Shaping a minibinder against the sigma factor SigL

Target, the ECF RNA polymerase sigma factor SigL from Crateriforma conspicua: MPPTELSDRVRLQARRIIESRSAALSGLYDLTAVRLFRYASSITRHAQDAEDAVQSALVQVADRPWMIVDSDQPWPYLLRMVRNESLMIVRKRRRWALLTSISDRLIGRGDDSLDRHETEDQVWRALSELPPEQSEPVVLKIWEDLTFAQIGEMLEIPAATAASRYRYAITKLQQKLQHVAPEHLSC

Starting binder, 64 residues: MDELLEKFFEEQDEMARRLFSELIRIAKESKDEEEARKRLKELFEKYEKEEKENIKEYRRRAAQ

Structure prediction before any mutation:
């Protein structure tokens, strides 16, 4: 289905939600969910998180369907909503995973058995202090092993921009981690 | 990334820094591991509730 035809159908379903909220939401879901889930999955790389992102976006449309009805391009607008929900979930999961790892090391000192683990916890703490636009390329490159082209595509920035943000963030992390051997941060 | 989402992420990062500061304080002040873990559980529950409220507010503003 062409994107412009899909936009017209999405607008129609959103207009029906204005008329009858509960009945029309299933129509919007049936029309869009597979495509939205595919896109969300490319961001979250986690099936349940992708489902949650799609559900959250569709619930927001059900609550305020004029966002779609009054949009110049309903389908791209809905895709952007799903992208933003997916980004919120991804950053929440990574932030809480980092904080939980740090808290376990700081509080559960009786279980701290390896210097390598302590060094990794220090790196995670330093990452939590960076702005997201700096920490995401580092995490995506180091831990997720993505190319800068993949990072650029996911973040909707040029690959060169992703690479420069990565290099800048690594320099800041090395400054914060002066007591850690640089080999642990090698790409 | 849209400007409203960027502001939301900045707020979430600030919340995380406050949480990290409180975590360090719990580690320093607690008498033993049991007290520390109890206080940590309460701290995470408090900040999880705050995070949920901030997400609701972001979604409300994004719909305007």
């Amino acid at each position: 289905m062409p994107p412009t035809e899909l936009s017209d159908r999405v607008r129609l379903q959103a207009r029906r939600i204005i008329e009858s909220r509960s009945a029309a939401l299933s129509g919007l879901y049936d029309l869009t969910a597979v495509r939205l889930f595919r896109y969300a999955s490319s961001i979250t790389r986690h099936a349940q998180d992708a489902e949650d992102a799609v559900q959250s976006a569709l619930v927001q449309v059900a609550d305020r369907p004029w966002m779609i009805v009054d949009s110049d391009q309903p389908w791209p607008y809905l895709l952007r909503m799903v992208r933003n929900e997916s980004l919120m979930i991804v950053r929440k999961r990574r932030r809480w995973a980092l904080l939980t790892s740090i808290s376990d090391r700081l509080i559960g000192r009786g279980d701290d058995s390896l210097d390598r683990h302590e060094t990794e916890d220090q790196v995670w703490r330093a990452l939590s202090e960076l702005p997201p636009e700096q920490s995401e390329p580092v995490v995506l490159k180091i831990w997720e092993d993505l190319t800068f082209a993949q990072i650029g595509e996911m973040l909707e920035i040029p690959a060169a921009t992703a690479a420069s943000r990565y290099r800048y963030a690594i320099t800041k992390l090395q400054q914060k981690l002066q007591h850690v051997a640089p080999e642990h941060l090698s790409c | 990334m849209d400007e409203l989402l960027e502001k939301f992420f900045e707020e979430q990062d600030e919340m995380a820094r406050r949480l990290f500061s409180e975590l360090i304080r719990i580690a320093k002040e607690s008498k033993d591991e049991e007290e520390a873990r109890k206080r940590l559980k309460e701290l995470f529950e408090k900040y999880e509730k705050e995070e949920k409220e901030n997400i609701k507010e972001y979604r409300r503003r994004a719909a305007q």

The binder lays two helices against a largely helical site. From its first helix, Leu5, Phe8 and Phe9 gather around target Met88, while Leu19, Phe20 and Leu23 cover a mostly nonpolar stretch from target Trp96 to Leu106. From its second helix, Glu51 forms salt bridges with target Lys92 and Arg95, and Arg59 pairs with target Glu85. All structures and changes in binding described here are computed, and none has been checked by experiment.

What does Leu40Val do to the starting design?

Result: It is predicted to improve binding greatly and gives the new running best. In the second helix, Leu40 rests against target Ser103, whereas the shorter, branched valine meets target Ile107. A better match between nonpolar surfaces may explain the gain, even though binder Leu23 loses touch with target Leu106.

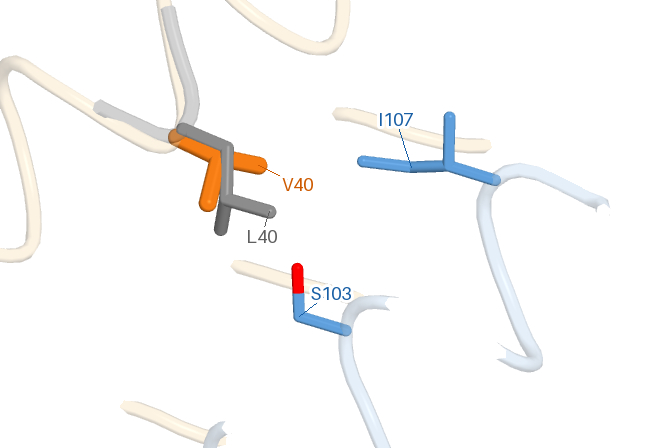
Leu40Val beside target Ser103 and Ile107, with the old side chain gray, the new one orange and target residues blue. Each close-up shows one of several predicted models, with close polar atoms joined by dashes; a bond that most other predictions lack is treated as absent in the text.

With Val40 in place, how does Arg17Leu/Phe20Ile fare?

Result: This design is superior by the score, and both replacements carry forward. Arg17, in the first helix, has no stable partner, but leucine reaches a hydrophobic patch formed by target Ile142, Ile170 and Leu173. Ile20 keeps phenylalanine's contact with target Ile102. Binder Ser21, Ile24 and Ala27 also pick up target Trp143, Glu120 and Arg116, respectively. Covering the patch is a plausible benefit, though this comparison cannot divide the credit.

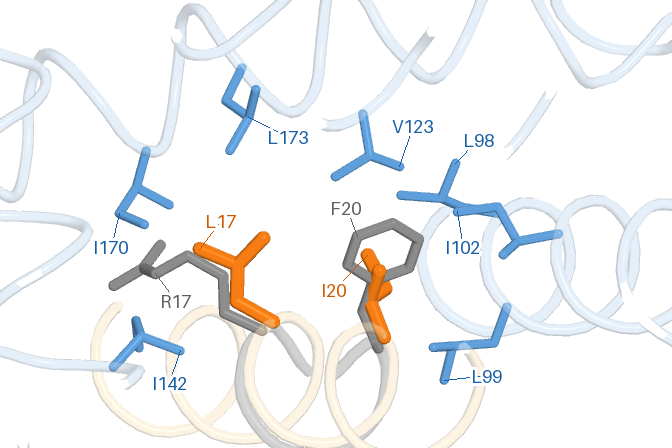
Arg17Leu/Phe20Ile near target Ile102, Ile142, Ile170 and Leu173, with the old binder laid onto the new pose.

What happens with Arg59Tyr?

Result: The design is predicted to bind worse, so Arg59 stays. Near the end of the second helix, arginine lies against target Gln60 and pairs with Glu85. Tyrosine still meets Gln60, hydrogen-bonds to Glu85 and reaches target Met88. The extra packing apparently does not make up for losing the charge pair.

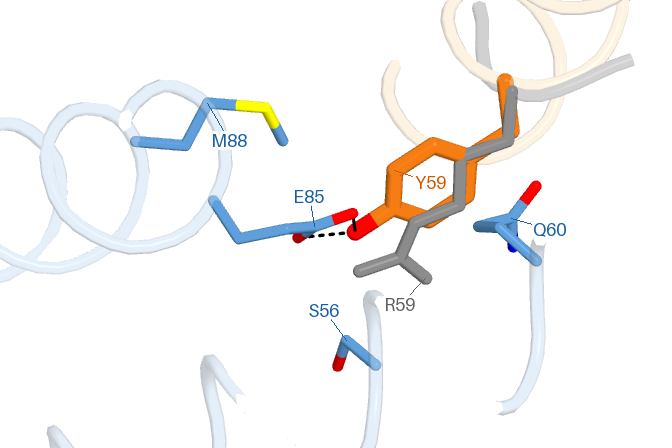
Arg59Tyr with target Ser56, Gln60, Glu85 and Met88.

How does Ala16Val compare with the running best?

Result: Predicted binding is essentially unchanged, and Ala16 is retained. Alanine in the first helix touches target Arg95. Valine adds target Leu99, and binder Ile20 gains target Val123. There seems to be room for a larger side chain, but little reward for filling it.

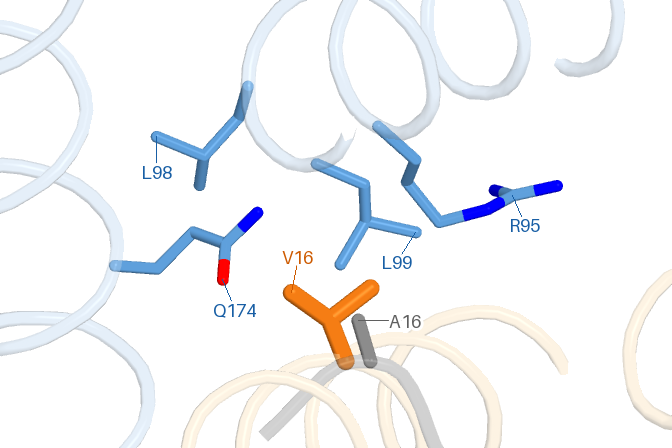
Ala16Val among target Arg95, Leu98, Leu99 and Gln174.

What is the effect of Phe8Tyr/Glu10Trp/Glu33Gln?

Result: By the model, this design is more likely to bind, and it becomes the running best. Tyr8 sits on target Met88 as phenylalanine does. Glu10 forms a salt bridge with target Arg167, while tryptophan spreads across target Tyr166, Arg167 and Ile170 and hydrogen-bonds to the Arg167 backbone. In the second helix, Glu33 only grazes the target, but glutamine hydrogen-bonds to the backbone of target Ile107 and Gly108. Unlike glutamate, tryptophan and glutamine can donate side-chain hydrogen bonds, which may help, although none of these replacements is tested alone.

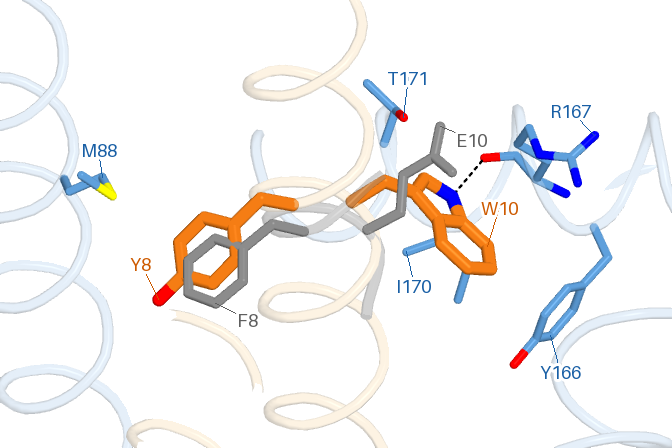
Phe8Tyr and Glu10Trp with target Met88, Tyr166, Arg167 and Ile170.

What if Trp10Glu/Leu17Arg/Gln33Glu restores the starting residues at these positions?

Result: The combination is predicted to impair binding and is set aside. Glu10 and Arg17 find no lasting partners, giving up tryptophan's contacts around target Arg167 and leucine's with target Ile142 and Leu173. Glu33 loses glutamine's hydrogen bonds to the target backbone. This supports the value of Trp10, Leu17 and Gln33 as a group.

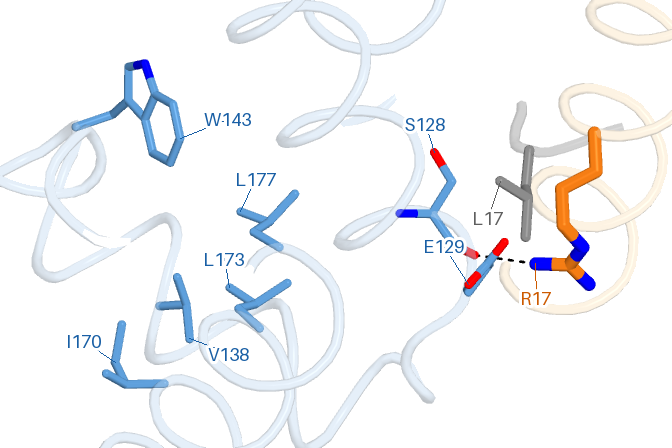
Leu17Arg near target Val138, Trp143, Ile170 and Leu173.

How does the model respond to Tyr8Phe/Asp13Phe/Lys28Ile?

Result: The design is far inferior by the score, and the running best stands. In the first helix, position 8 keeps target Met88, and position 28 only brushes target Glu120 either way. Asp13, however, pairs with target Arg91 and touches Gln174, and phenylalanine does neither. Binder Trp10 also loses its backbone hydrogen bond to the target. The missing salt bridge is a likely contributor, though it is not isolated.

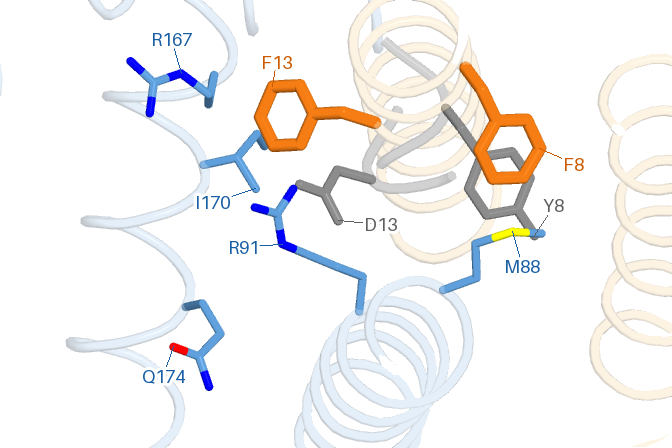
Tyr8Phe and Asp13Phe with target Met88, Arg91 and Gln174.

What comes of Arg25Thr/Tyr58Thr/Arg59His?

Result: Binding is predicted to be much worse, and nothing is kept. Arg25 has only a glancing contact with target Trp143 to lose. Tyr58 hydrogen-bonds to target Asn84 and covers Met88, and the short threonine holds neither. His59 hydrogen-bonds to target Gln60 and Glu85 but lacks arginine's salt bridge. Binder Tyr47 also parts from target Arg95, Trp96 and Leu99, suggesting a wider loosening of the second helix's fit.

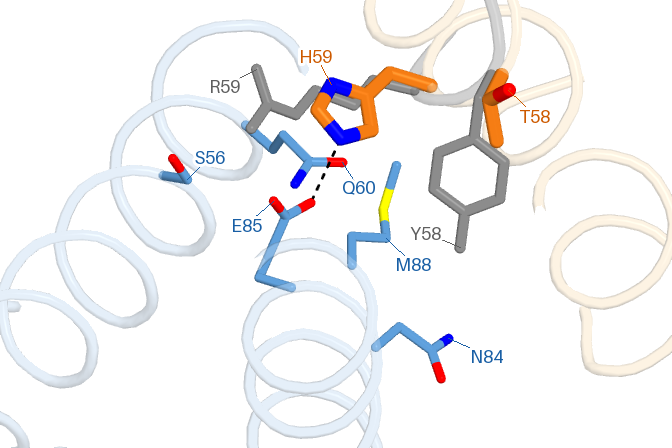
Tyr58Thr and Arg59His beside target Gln60, Asn84, Glu85 and Met88.

Where does Phe9Met/Asp13Glu/Ser21Gly leave the design?

Result: It is less likely to bind, by the model, and is not adopted. Met9 keeps phenylalanine's partners, target Leu87, Met88 and Arg91, and Glu13 preserves the salt bridge to Arg91. Gly21 loses most of serine's contact with target Trp143, and binder Tyr58 no longer hydrogen-bonds to target Asn84. These modest changes point to no single cause, though glycine may also destabilize the first helix.

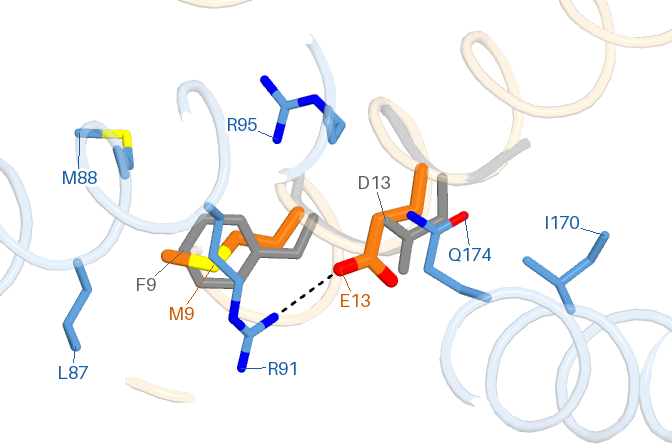
Phe9Met and Asp13Glu with target Leu87, Met88, Arg91 and Gln174.

What does Ile24Ser/Ile26Ala do?

Result: The pair is predicted to impair binding severely, so both isoleucines stay. Late in the first helix, Ile24 lies against target Glu120 and Val123, and Ile26 against target Ile107. Serine merely skims target Leu106, and alanine has no consistent contact. Binder Ile20 also loses target Val123. The smaller side chains probably leave too much nonpolar surface uncovered.

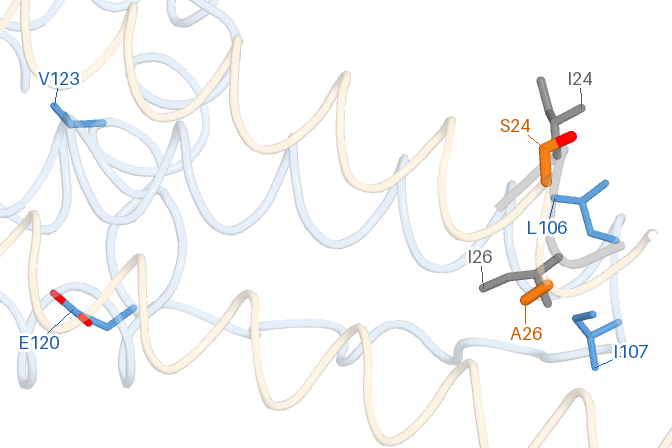
Ile24Ser/Ile26Ala near target Leu106, Ile107, Glu120 and Val123.

How does Ala36Pro/Arg37Ile compare?

Result: By the score it is far inferior, and it is dropped. In the running best, Ala36 nestles against target Ile107, and Arg37 hydrogen-bonds to the backbone of target Gly108. The variant cannot be placed reliably on the target, so its contacts are unknown. Proline lacks the backbone hydrogen that helices rely on and may distort the second helix.

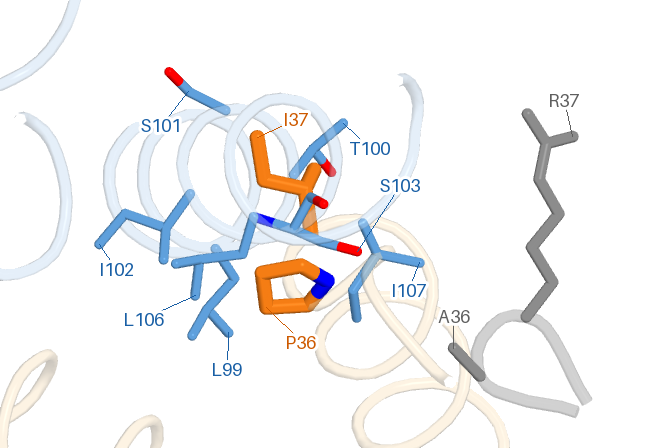
Ala36Pro/Arg37Ile laid onto the earlier design's pose, near target Ser103, Leu106 and Ile107.

What about Leu23Ala/Ala36Pro?

Result: The model makes this design much less likely to bind, leaving the running best unchanged. Before replacement, Leu23 touches target Ser103 and Ala36 touches target Ile107; afterwards, no trustworthy bound arrangement emerges. Sharing Pro36 with the previous design makes that residue a suspect, but shortening Leu23 could also matter.

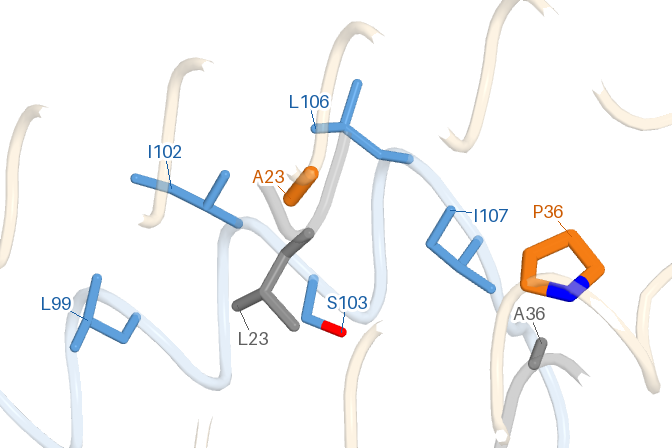
Leu23Ala/Ala36Pro with target Ile102, Ser103, Leu106 and Ile107.

What happens with Leu17Gly alone?

Result: It is predicted to bind worse, and Leu17 remains. Leucine's packing against target Ile142 and Leu173 gives way to faint contact with target Lys141 and Tyr166. Binder Trp10 shifts from target Tyr166 and Arg167 to Phe148. This single replacement suggests that leucine both fills the hydrophobic patch and helps position the first helix, though glycine's flexibility may contribute.

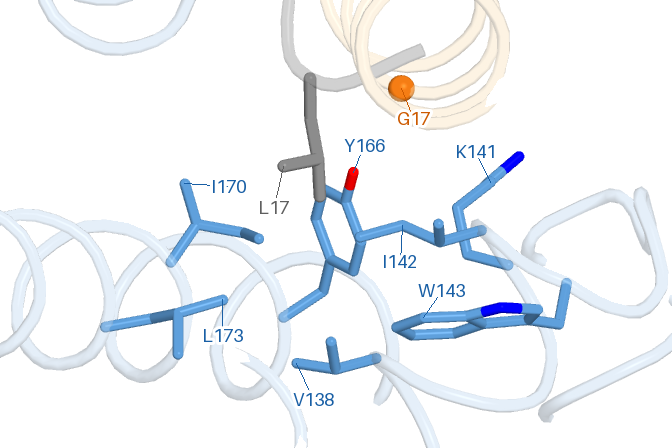
Leu17Gly among target Lys141, Ile142, Tyr166 and Leu173.

How does Phe9Leu/Glu14Ile fare?

Result: The design is inferior by the score and is not carried forward. In the first helix, Leu9 retains target Met88 and Arg91 but misses Leu87, which phenylalanine reaches. Ile14 still touches target Tyr166 but cannot make glutamate's hydrogen bond. Either loss could matter, as could binder Trp10 and Leu17 slipping off target Ile170 and Leu173, respectively.

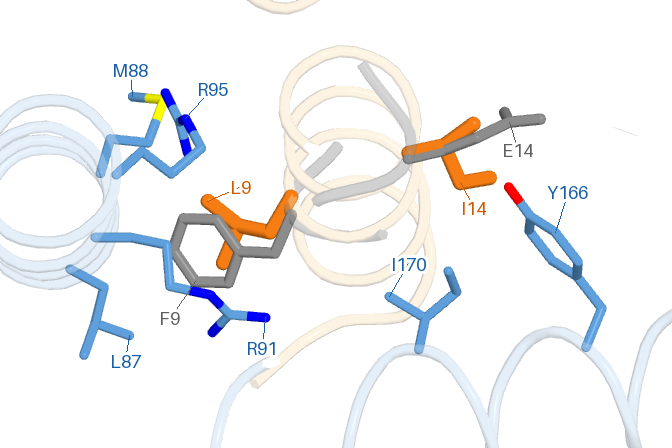
Phe9Leu/Glu14Ile with target Leu87, Met88, Arg91 and Tyr166.

What is the effect of Leu17Val/Arg59Ile?

Result: Predicted binding is far worse, and neither replacement is kept. Valine holds target Ile142 but trades Leu173 for Lys141 and Tyr166, while binder Trp10 loses its packing with target Tyr166 and Ile170. Ile59 touches target Gln60 but has no charge to pair with Glu85. Both changes echo earlier losses at these positions, so both may contribute.

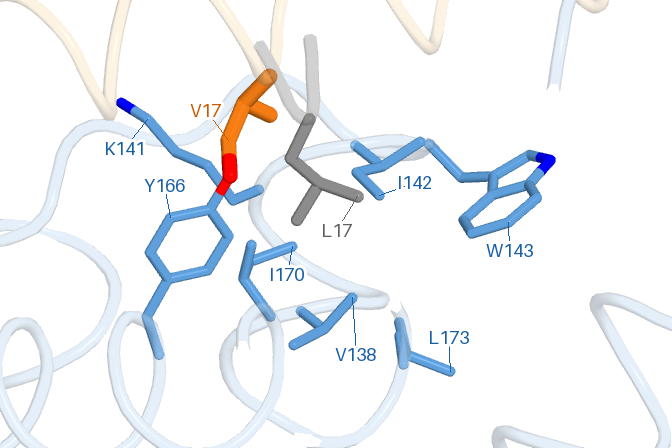
Leu17Val near target Lys141, Ile142, Tyr166 and Leu173.

The overall best design carries Phe8Tyr/Glu10Trp/Arg17Leu/Phe20Ile/Glu33Gln/Leu40Val. It is predicted to bind far better than the start, and its interface is modelled with confidence.

Its sequence: MDELLEKYFWEQDEMALRLISELIRIAKESKDQEEARKRVKELFEKYEKEEKENIKEYRRRAAQ

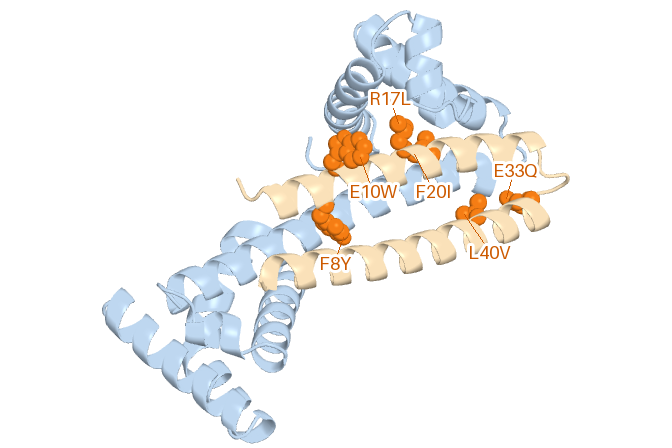
The whole final complex, with the target pale blue, the binder pale orange and side chains that differ from the start as orange spheres.

Against this target, the predictions favor nonpolar side chains sized to their patches. Binder Leu5 and aromatic residues at 8, 9 and 58 surround target Met88, while binder Ile26, Ala36 and a compact Val40 meet target Ile107. Binder Trp10 and Leu17 cover the surface around target Ile142, Tyr166, Ile170 and Leu173, and isoleucines at 20 and 24 reach target Val123. Of these, Val40 and Leu17 have direct support from single replacements.

The predictions also favor matched polar partners: binder Arg59 for target Glu85 and, on evidence from combined replacements, an acidic residue at 13 for target Arg91, Glu14 for target Tyr166 and Gln33 for the target backbone at Ile107 and Gly108. They argue against removing those salt bridges, shrinking binder positions 17, 24, 26 and 58, or putting proline or glycine within the helices. Extra contact alone, as with Val16 or Tyr59, does not ensure better predicted binding.